A binder at this site on the intracellular proteinase inhibitor from Ferrimonas faces a mixed chemical problem: it must cover nonpolar loop side chains while accommodating the backbone groups, hydroxyls and charges around them. Structures and changes in binding are assessed here by computation, not at the bench.

Target sequence: MKHLWILTLAMALSGCGSEVATEAASVTPPKAPLQAAETPTLVQETAMSVLTMALEVPNTQWSRDQALPVTLTISNDTEGDTEVTILSGMTADLVMTGAEGVVWQFSHEMMFTQALREWYIGAGTVKTLSFTISSERLSALAPGKYTLQAVLNTREHPETAPLVIQLK

Starting minibinder, 76 residues: GEEYERFEPDEDIEEFIERLESFELLEELDDSALAYRVRFRGGDEGYAIFDREQNGLRFFRDRDEFEEVLEIYRRR

This is the structural model for those sequences.
């Protein structure tokens, strides 16, 4: 019986996340047929910050007795496709900070696989990630101002601008 | 800020599963999540949600917390 439910979980873990890096952007010509006049912007090193990230909550005034949904949007607003390497099963982390420091962190509630993943983000597309902070976690906090910030789990660890909320 | 605490890879889903005596699927949400009842070898019980979007497993000891979070997944 253990093998059956392990297989079920394994199939779930092999889920989506991978718009596999398309061959269209990673052509391997046998030779460089052109002089390298234009570096393709496939990796877009000058555009490592081409991804625009933002956090959203339903209301920045929030009651601690209700679970808080948080949405991270990641946009490729450029003309070129991009691919980033996610350093583990965790795509992004979310950190809540209060007056005395970090009071909650998404990654501390989750278990992930350890495999690297490639994440393909087409030109002009948007990806979303959702987080939930339970009311049990929120009710343990004092009322007051808190800051949310997400971090993408890539080599550069880009961060969102902080989002201030008021917990009541 | 560079001073956030990185995910610690010393416990993964396979290590968690090895601690379980049973692992029962309760509900399957096609695009968002799988929900489970879990029982540990020491007799403790709980619940888990696999988040398809985040590729992570979240454990809950408290049923009310589990149901609250699961309801968020149902509404996605």
């Amino acid at each position: 019986m253990k093998h059956l439910w392990i297989l079920t979980l394994a199939m779930a873990l092999s889920g989506c996340g991978s718009e596999v890096a398309t061959e269209a952007a990673s052509v391997t010509p046998p030779k460089a047929p052109l002089q390298a006049a234009e570096t393709p912007t496939l990796v877009q090193e000058t555009a490592m910050s081409v991804l625009t990230m933002a956090l959203e909550v339903p209301n920045t005034q929030w009651s601690r007795d209700q679970a808080l949904p948080v949405t991270l949007t990641i946009s490729n607003d450029t003309e070129g496709d991009t691919e980033v390497t996610i350093l583990s099963g965790m795509t992004a982390d979310l950190v809540m900070t209060g007056a005395e420091g970090v009071v909650w962190q998404f990654s501390h509630e989750m278990m992930f696989t350890q495999a690297l993943r490639e994440w393909y983000i087409g030109a002009g597309t948007v990806k979303t990630l959702s987080f939930t902070i339970s009311s049990e976690r929120l009710s343990a906090l004092a009322p007051g101002k808190y800051t949310l910030q997400a971090v993408l789990n890539t080599r550069e660890h880009p961060e969102t601008a902080p989002l201030v909320i008021q917990l009541k | 800020g560079e001073e956030y605490e990185r995910f610690e890879p010393d416990e993964d889903i396979e290590e968690f599963i090895e601690r379980l005596e049973s692992f029962e699927l309760l509900e399957e949400l096609d695009d968002s999540a799988l929900a489970y009842r879990v029982r540990f070898r020491g007799g403790d019980e709980g619940y888990a949600i696999f988040d398809r979007e985040q590729n992570g497993l979240r454990f809950f000891r408290d049923r009310d917390e589990f149901e609250e979070v699961l309801e968020i997944y149902r509404r996605r």

Target residues are always labelled as such, and all others belong to the binder. Initially, E11, I13, F16 and L57 gather around target M111, with which L57 also shares a backbone hydrogen bond. E53 and Q54 bond to the backbone of target S130, while R58 and E65 form salt bridges with target E109 and R137, respectively. Each round is compared with the parent, the best design up to that point.

In round 1, the model output for F16H+E21K is impaired binding. F16 in helix 1 rests against target M111, whereas histidine keeps no steady contact, and position 21 has none in either form. The binder shifts, and E11, I13 and L57 also lose their packing on target M111, although F59 reaches it. A disrupted nonpolar cluster is a plausible cause, but the substitutions are not separated.

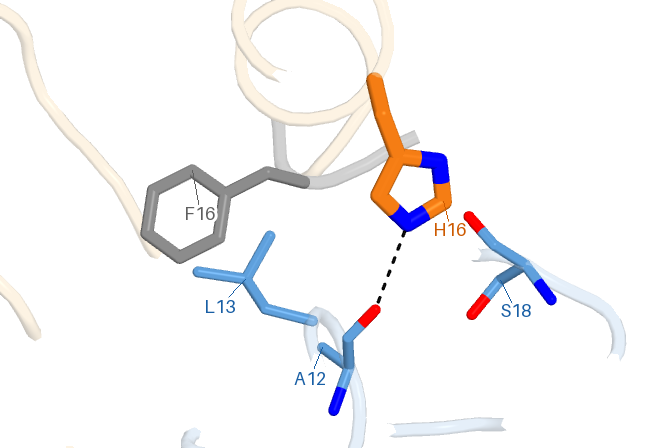
F16H near target A12, L13 and S18, with the old binder laid onto the new pose; old side chains are gray, new ones orange and target residues blue. Dashes in these pictures mark polar contacts in a single prediction; the text goes by what most predictions agree on, which may be fewer bonds.

In round 2, G56M+L57I sends predicted affinity sharply down. In the parent's strand 4, G56 grazes target M110, M111 and F112, next to the backbone bond made by L57. The variant cannot be placed reliably, so crowding by methionine or by the branched isoleucine remains conjecture.

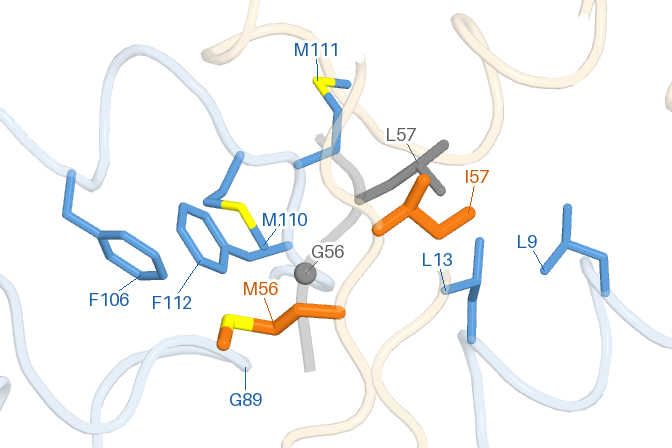
G56M+L57I with target residues including M110, M111 and F112.

The Q54N variant of round 3 is expected to bind better, and it becomes the parent. This loop residue keeps its amide but is shorter by one methylene. Both versions lie against target F106 and bond to the backbone of target S130, so the contacts do not explain the gain.

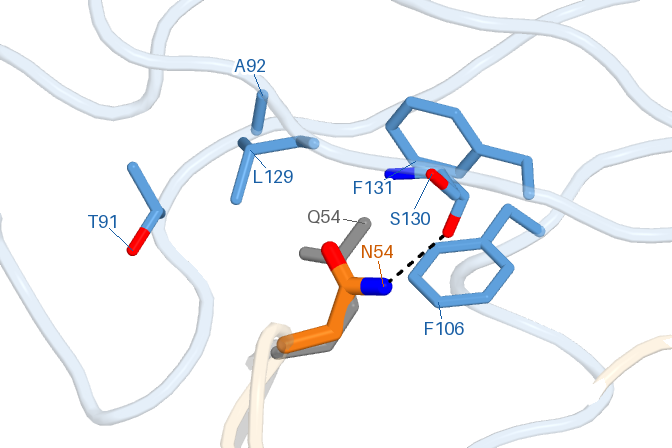
Q54N with target residues including F106 and S130.

For E11W+F23R+N55E, in round 4, the model indicates impaired binding. Tryptophan only brushes target M111, where the loop glutamate had packed, and R23 in strand 1 newly reaches target W5. In strand 4, the light contacts of N55 give way to hydrogen bonds with target T113 and packing on target R117. The binder moves, however, and N54 loses its bond to target S130.

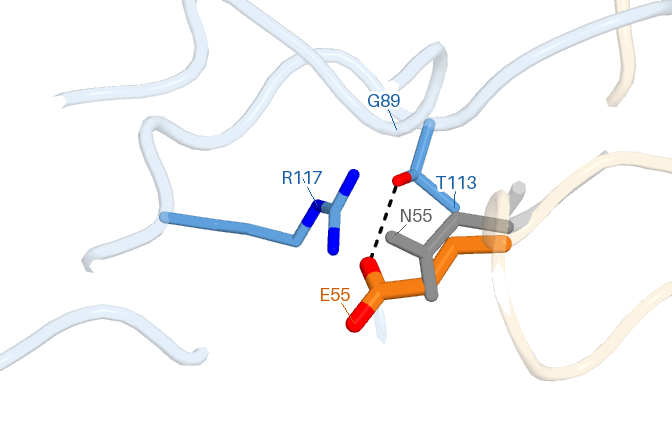
N55E with target G89, T113 and R117, the old binder laid onto the new pose.

In round 5, Y4F+E11L+E65P moves predicted affinity up, and all three substitutions are carried forward. Loop position 4 has no lasting contact in either parent or variant. L11 offers target M111 a fully nonpolar partner. In helix 2, proline gives up a hydrogen bond to target S134 and the salt bridge to target R137, but removes a negative charge beside target E136. The pose changes, bringing I17 and L20 onto target W5. Better packing and reduced repulsion may both contribute.

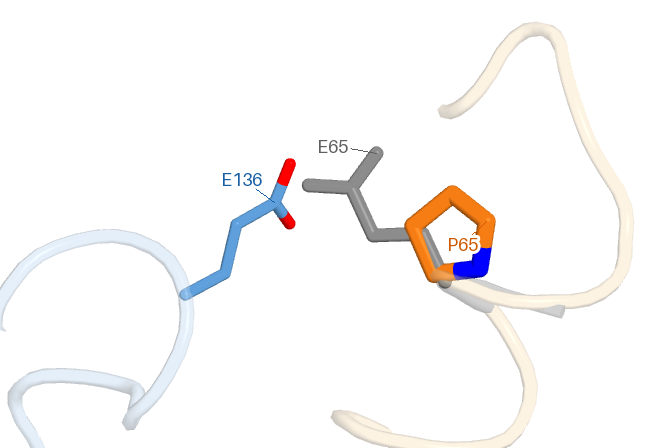
E65P with target E136, the old binder laid onto the new pose.

The I13V+N55E+L57V variant of round 6 is predicted to be far less able to bind. Both valines still touch target M111, but position 13 in helix 1 loses its backbone bond to target F112. Where N55 bonded to the backbone of target G89, E55 also engages target T113 and R117, and the displaced binder leaves target W5. No single substitution can be blamed from this round.

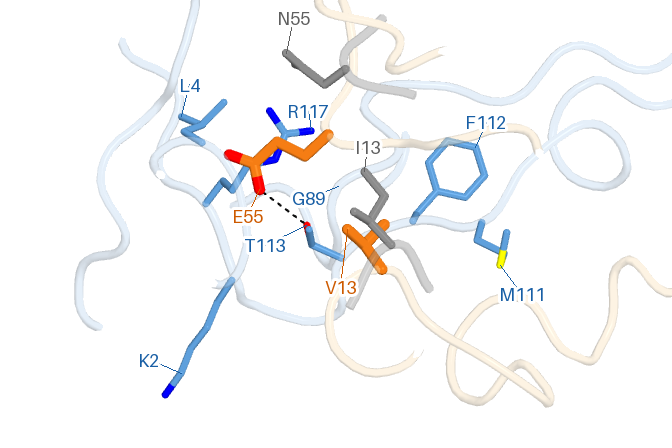
N55E+I13V with target residues including G89, M111, F112, T113 and R117.

In round 7, modelling E28Q+N55E gives greatly impaired binding. Position 28 in strand 1 makes no steady contact before or after. E55 trades the hydrogen bond to target G89 for a salt bridge with target R117, while I13 and E53 lose bonds to target F112 and S130, respectively. The new charge pair apparently fails to make up for the rearrangement.

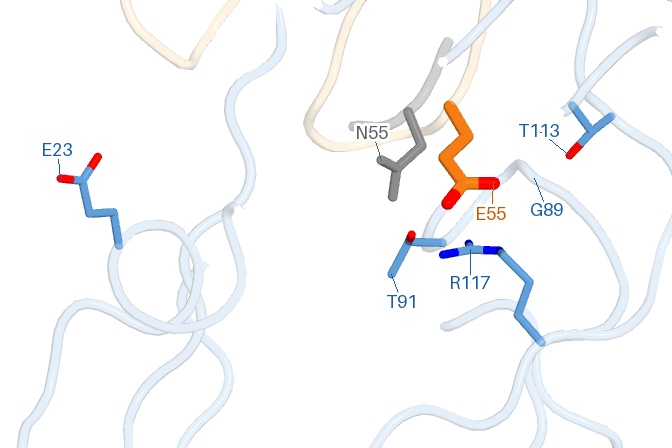
N55E with target E23, G89, T91, T113 and R117.

With F23R+N55E, in round 8, computed affinity falls steeply. The parent's F23 leans on target L9, and N55 bonds to target G89. Both positions become charged, and no dependable pose emerges to show which change matters.

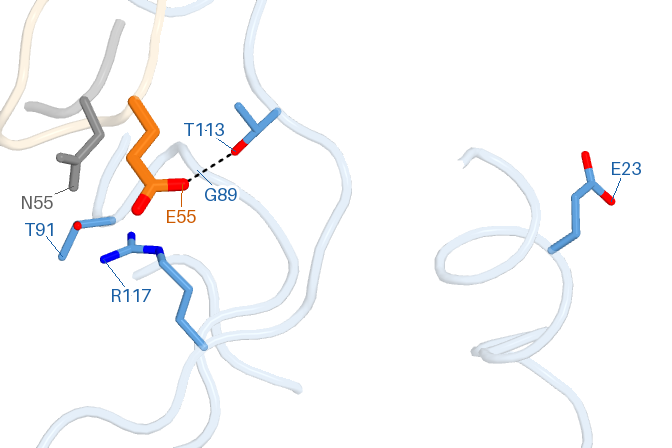
N55E with target residues including G89, T113 and R117.

The F50K variant of round 9 is expected to bind much more weakly. F50 in strand 3 scarcely reaches target L13, whereas lysine packs against it and bonds to its backbone. The binder nevertheless shifts, and I17 leaves target W5. The aromatic ring may support the binder's own fold, a role that interface contacts cannot reveal.

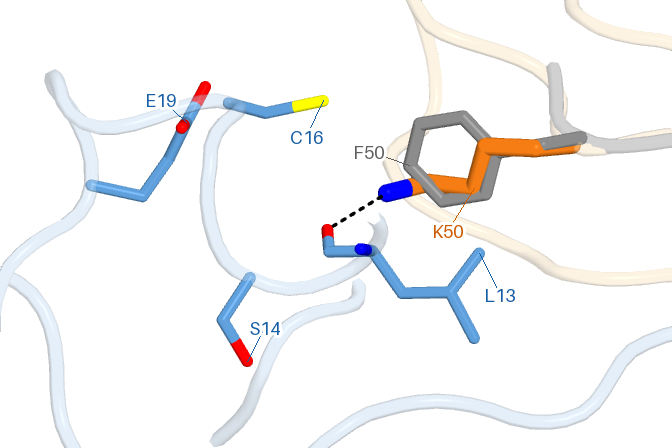
F50K with target L13, S14, C16 and E19.

In round 10, the model output for D12K+I13A+G56D is severely impaired binding. In the parent, loop residue D12 touches target Q114, I13 covers target M111 and F112, and G56 skims the same loop. The variant has no reliable placement. Alanine would remove nonpolar surface and aspartate could crowd the loop, but neither effect is separated from the charge reversal at position 12.

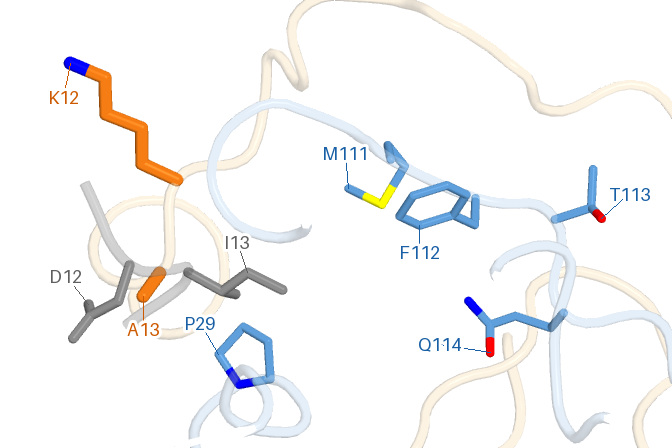
I13A+D12K with target P29, M111, F112, T113 and Q114.

In round 11, I13V+N55E takes predicted affinity far down. V13 preserves the contacts of isoleucine and adds target T113. E55 bonds to target T113 in place of target G89, and the shifted binder loses its packing on target W5 and a bond from E53 to target S130. Suspicion therefore falls more on the glutamate.

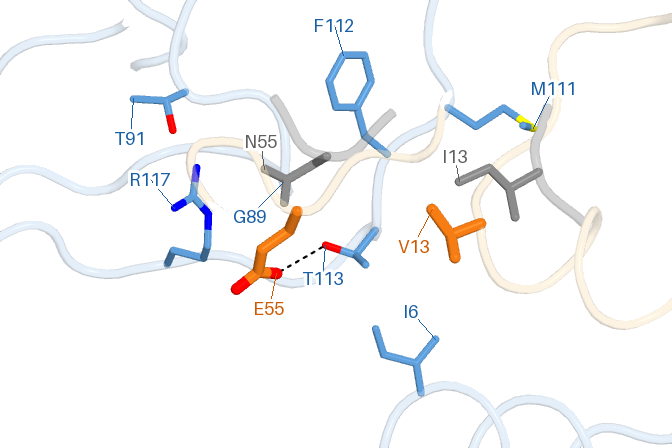
N55E+I13V with target residues including G89, M111, F112 and T113.

The L34I+N55F+G56P variant of round 12 is predicted to be much less able to bind. L34 in strand 2 has no steady target contact, and the variant cannot be positioned with confidence. Phenylalanine lacks an amide to offer target G89, and proline restricts the backbone where glycine lay beside target M111, so either could disturb strand 4.

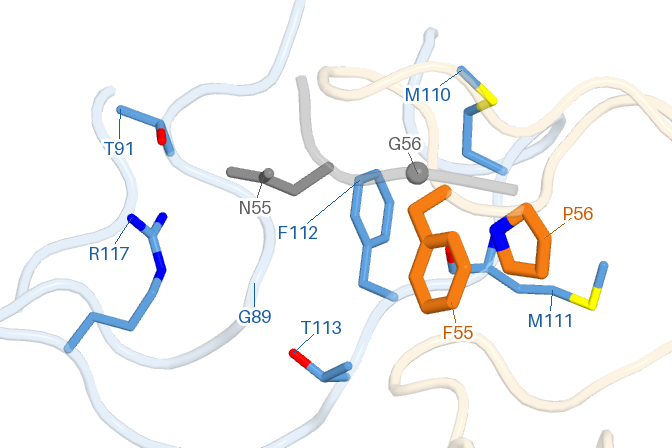
N55F+G56P laid onto the earlier design's pose, with target residues including G89, M110, M111 and F112.

For I13V+I17L+L57Y, in round 13, the model indicates strongly impaired binding. V13 retains the parent's contacts, but L17 in helix 1 loses those of isoleucine with target W5, I6 and L9. Y57 keeps the backbone bond to target M111 without packing on it, and F59 moves in. Lost nonpolar contact at either position could account for the result.

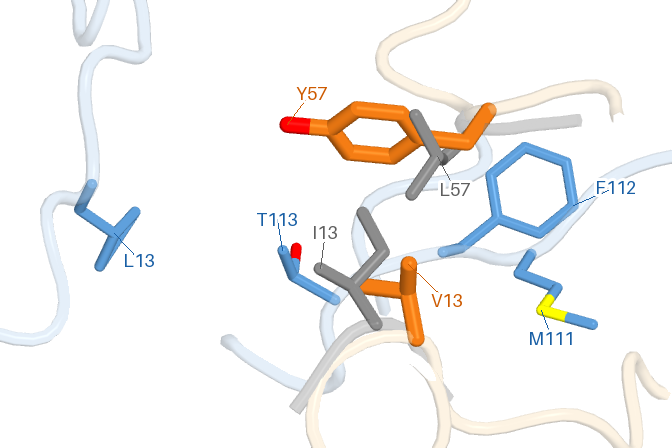
I13V+L57Y with target L13, M111, F112 and T113.

In round 14, N55E alone sends computed affinity sharply down. The neutral amide that bonded to target G89 becomes a longer carboxylate, unable to donate a hydrogen bond, and no trustworthy pose results. This substitution thus suffices for a large predicted loss, and it probably contributes in the earlier variants that carry it.

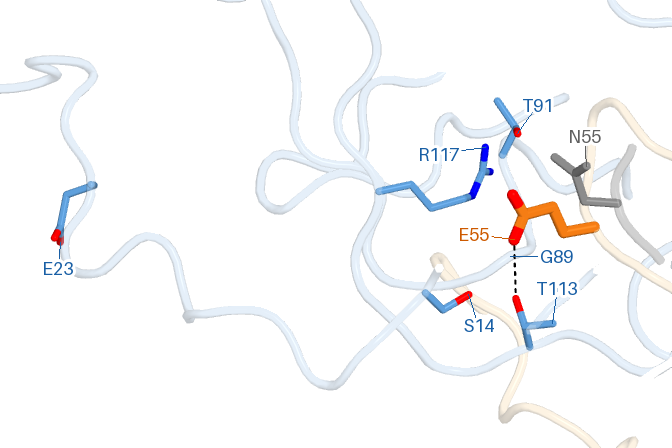
N55E with target S14, E23, G89, T91, T113 and R117.

The D12T+E28Q variant of round 15 is expected to bind better, and it becomes the parent. Threonine touches target Q114 as aspartate did, and position 28 stays out of contact. The pose adjusts so that E14 meets target T113, while I17 and L20 leave target W5 and R41 moves away from the like charge of target K2. Each substitution removes a negative charge, and neither can be credited alone.

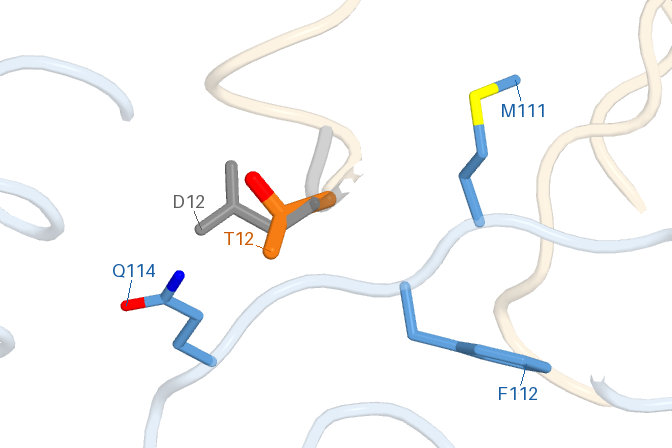
D12T with target M111, F112 and Q114.

In round 16, modelling E14A gives greatly impaired binding. From helix 1, E14 lies against target L7 and T113 and bonds to the backbone of target Q114. Alanine keeps none of this, and as the binder moves, R76 loses its bond to the backbone of target S130. Both the reach and the polar tip of glutamate probably matter.

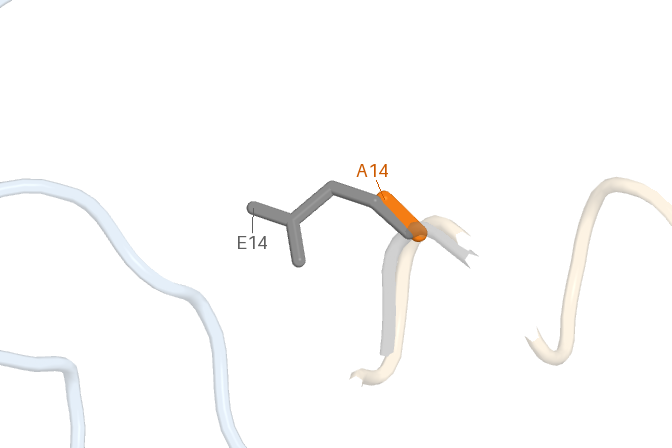
E14A, the old binder laid onto the new pose, with no target residue close enough to be drawn.

With L57V, in round 17, predicted affinity drops steeply. Leucine supplies both packing and a backbone bond at target M111, whereas the valine variant cannot be placed reliably. A shorter side chain branched next to the backbone may fit this methionine poorly, consistent with round 6.

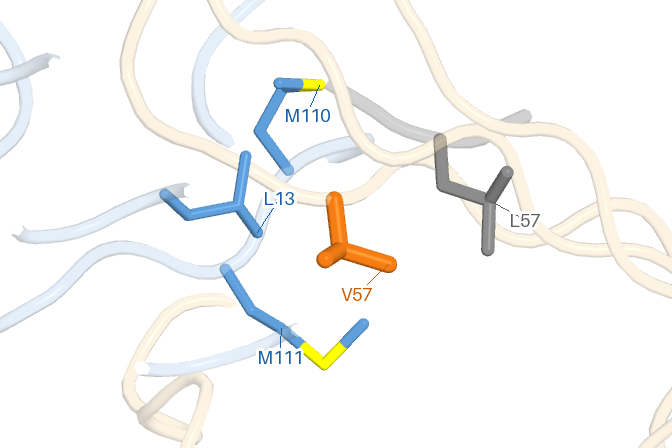
L57V with target L13, M110 and M111.

The best design is the one from round 15, which carries Y4F+E11L+D12T+E28Q+Q54N+E65P. It is predicted to bind far better than the starting design, with a confidently modelled interface.

Final sequence: GEEFERFEPDLTIEEFIERLESFELLEQLDDSALAYRVRFRGGDEGYAIFDRENNGLRFFRDRDPFEEVLEIYRRR

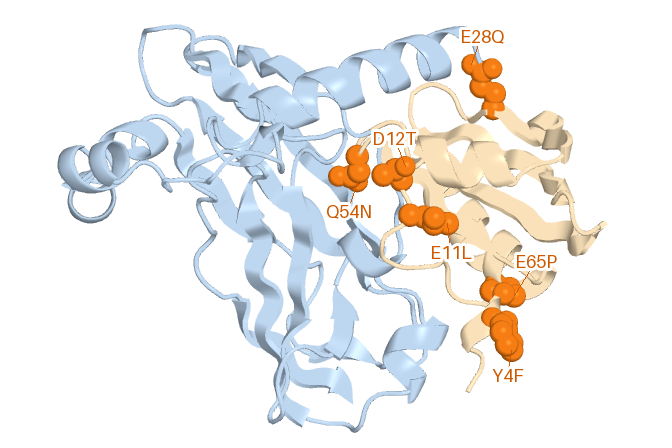
The final complex, with the target pale blue, the binder pale orange and side chains that differ from the start as orange spheres.

The predictions favor a nonpolar cluster of L11, I13, F16 and L57 around target M111, secured by backbone bonds from L57 to target M111 and from I13 to target F112. Nearby, single substitutions support asparagine over glutamine at 54, asparagine over glutamate at 55, glutamate over alanine at 14, leucine over valine at 57 and phenylalanine over lysine at 50. Keeping glycine at 56 and removing the acids at 11, 12, 28 and 65 also appear favorable, though that evidence comes from combined substitutions. E53, N54 and R76 provide hydrogen bonds to target S130, R58 pairs with target E109, and I72 covers target A67 and T132. Packing on target W5 seems dispensable. The models argue against disturbing positions 55 to 57, thinning the cluster around target M111, or accepting new polar contacts at the cost of displacing the rest of the interface.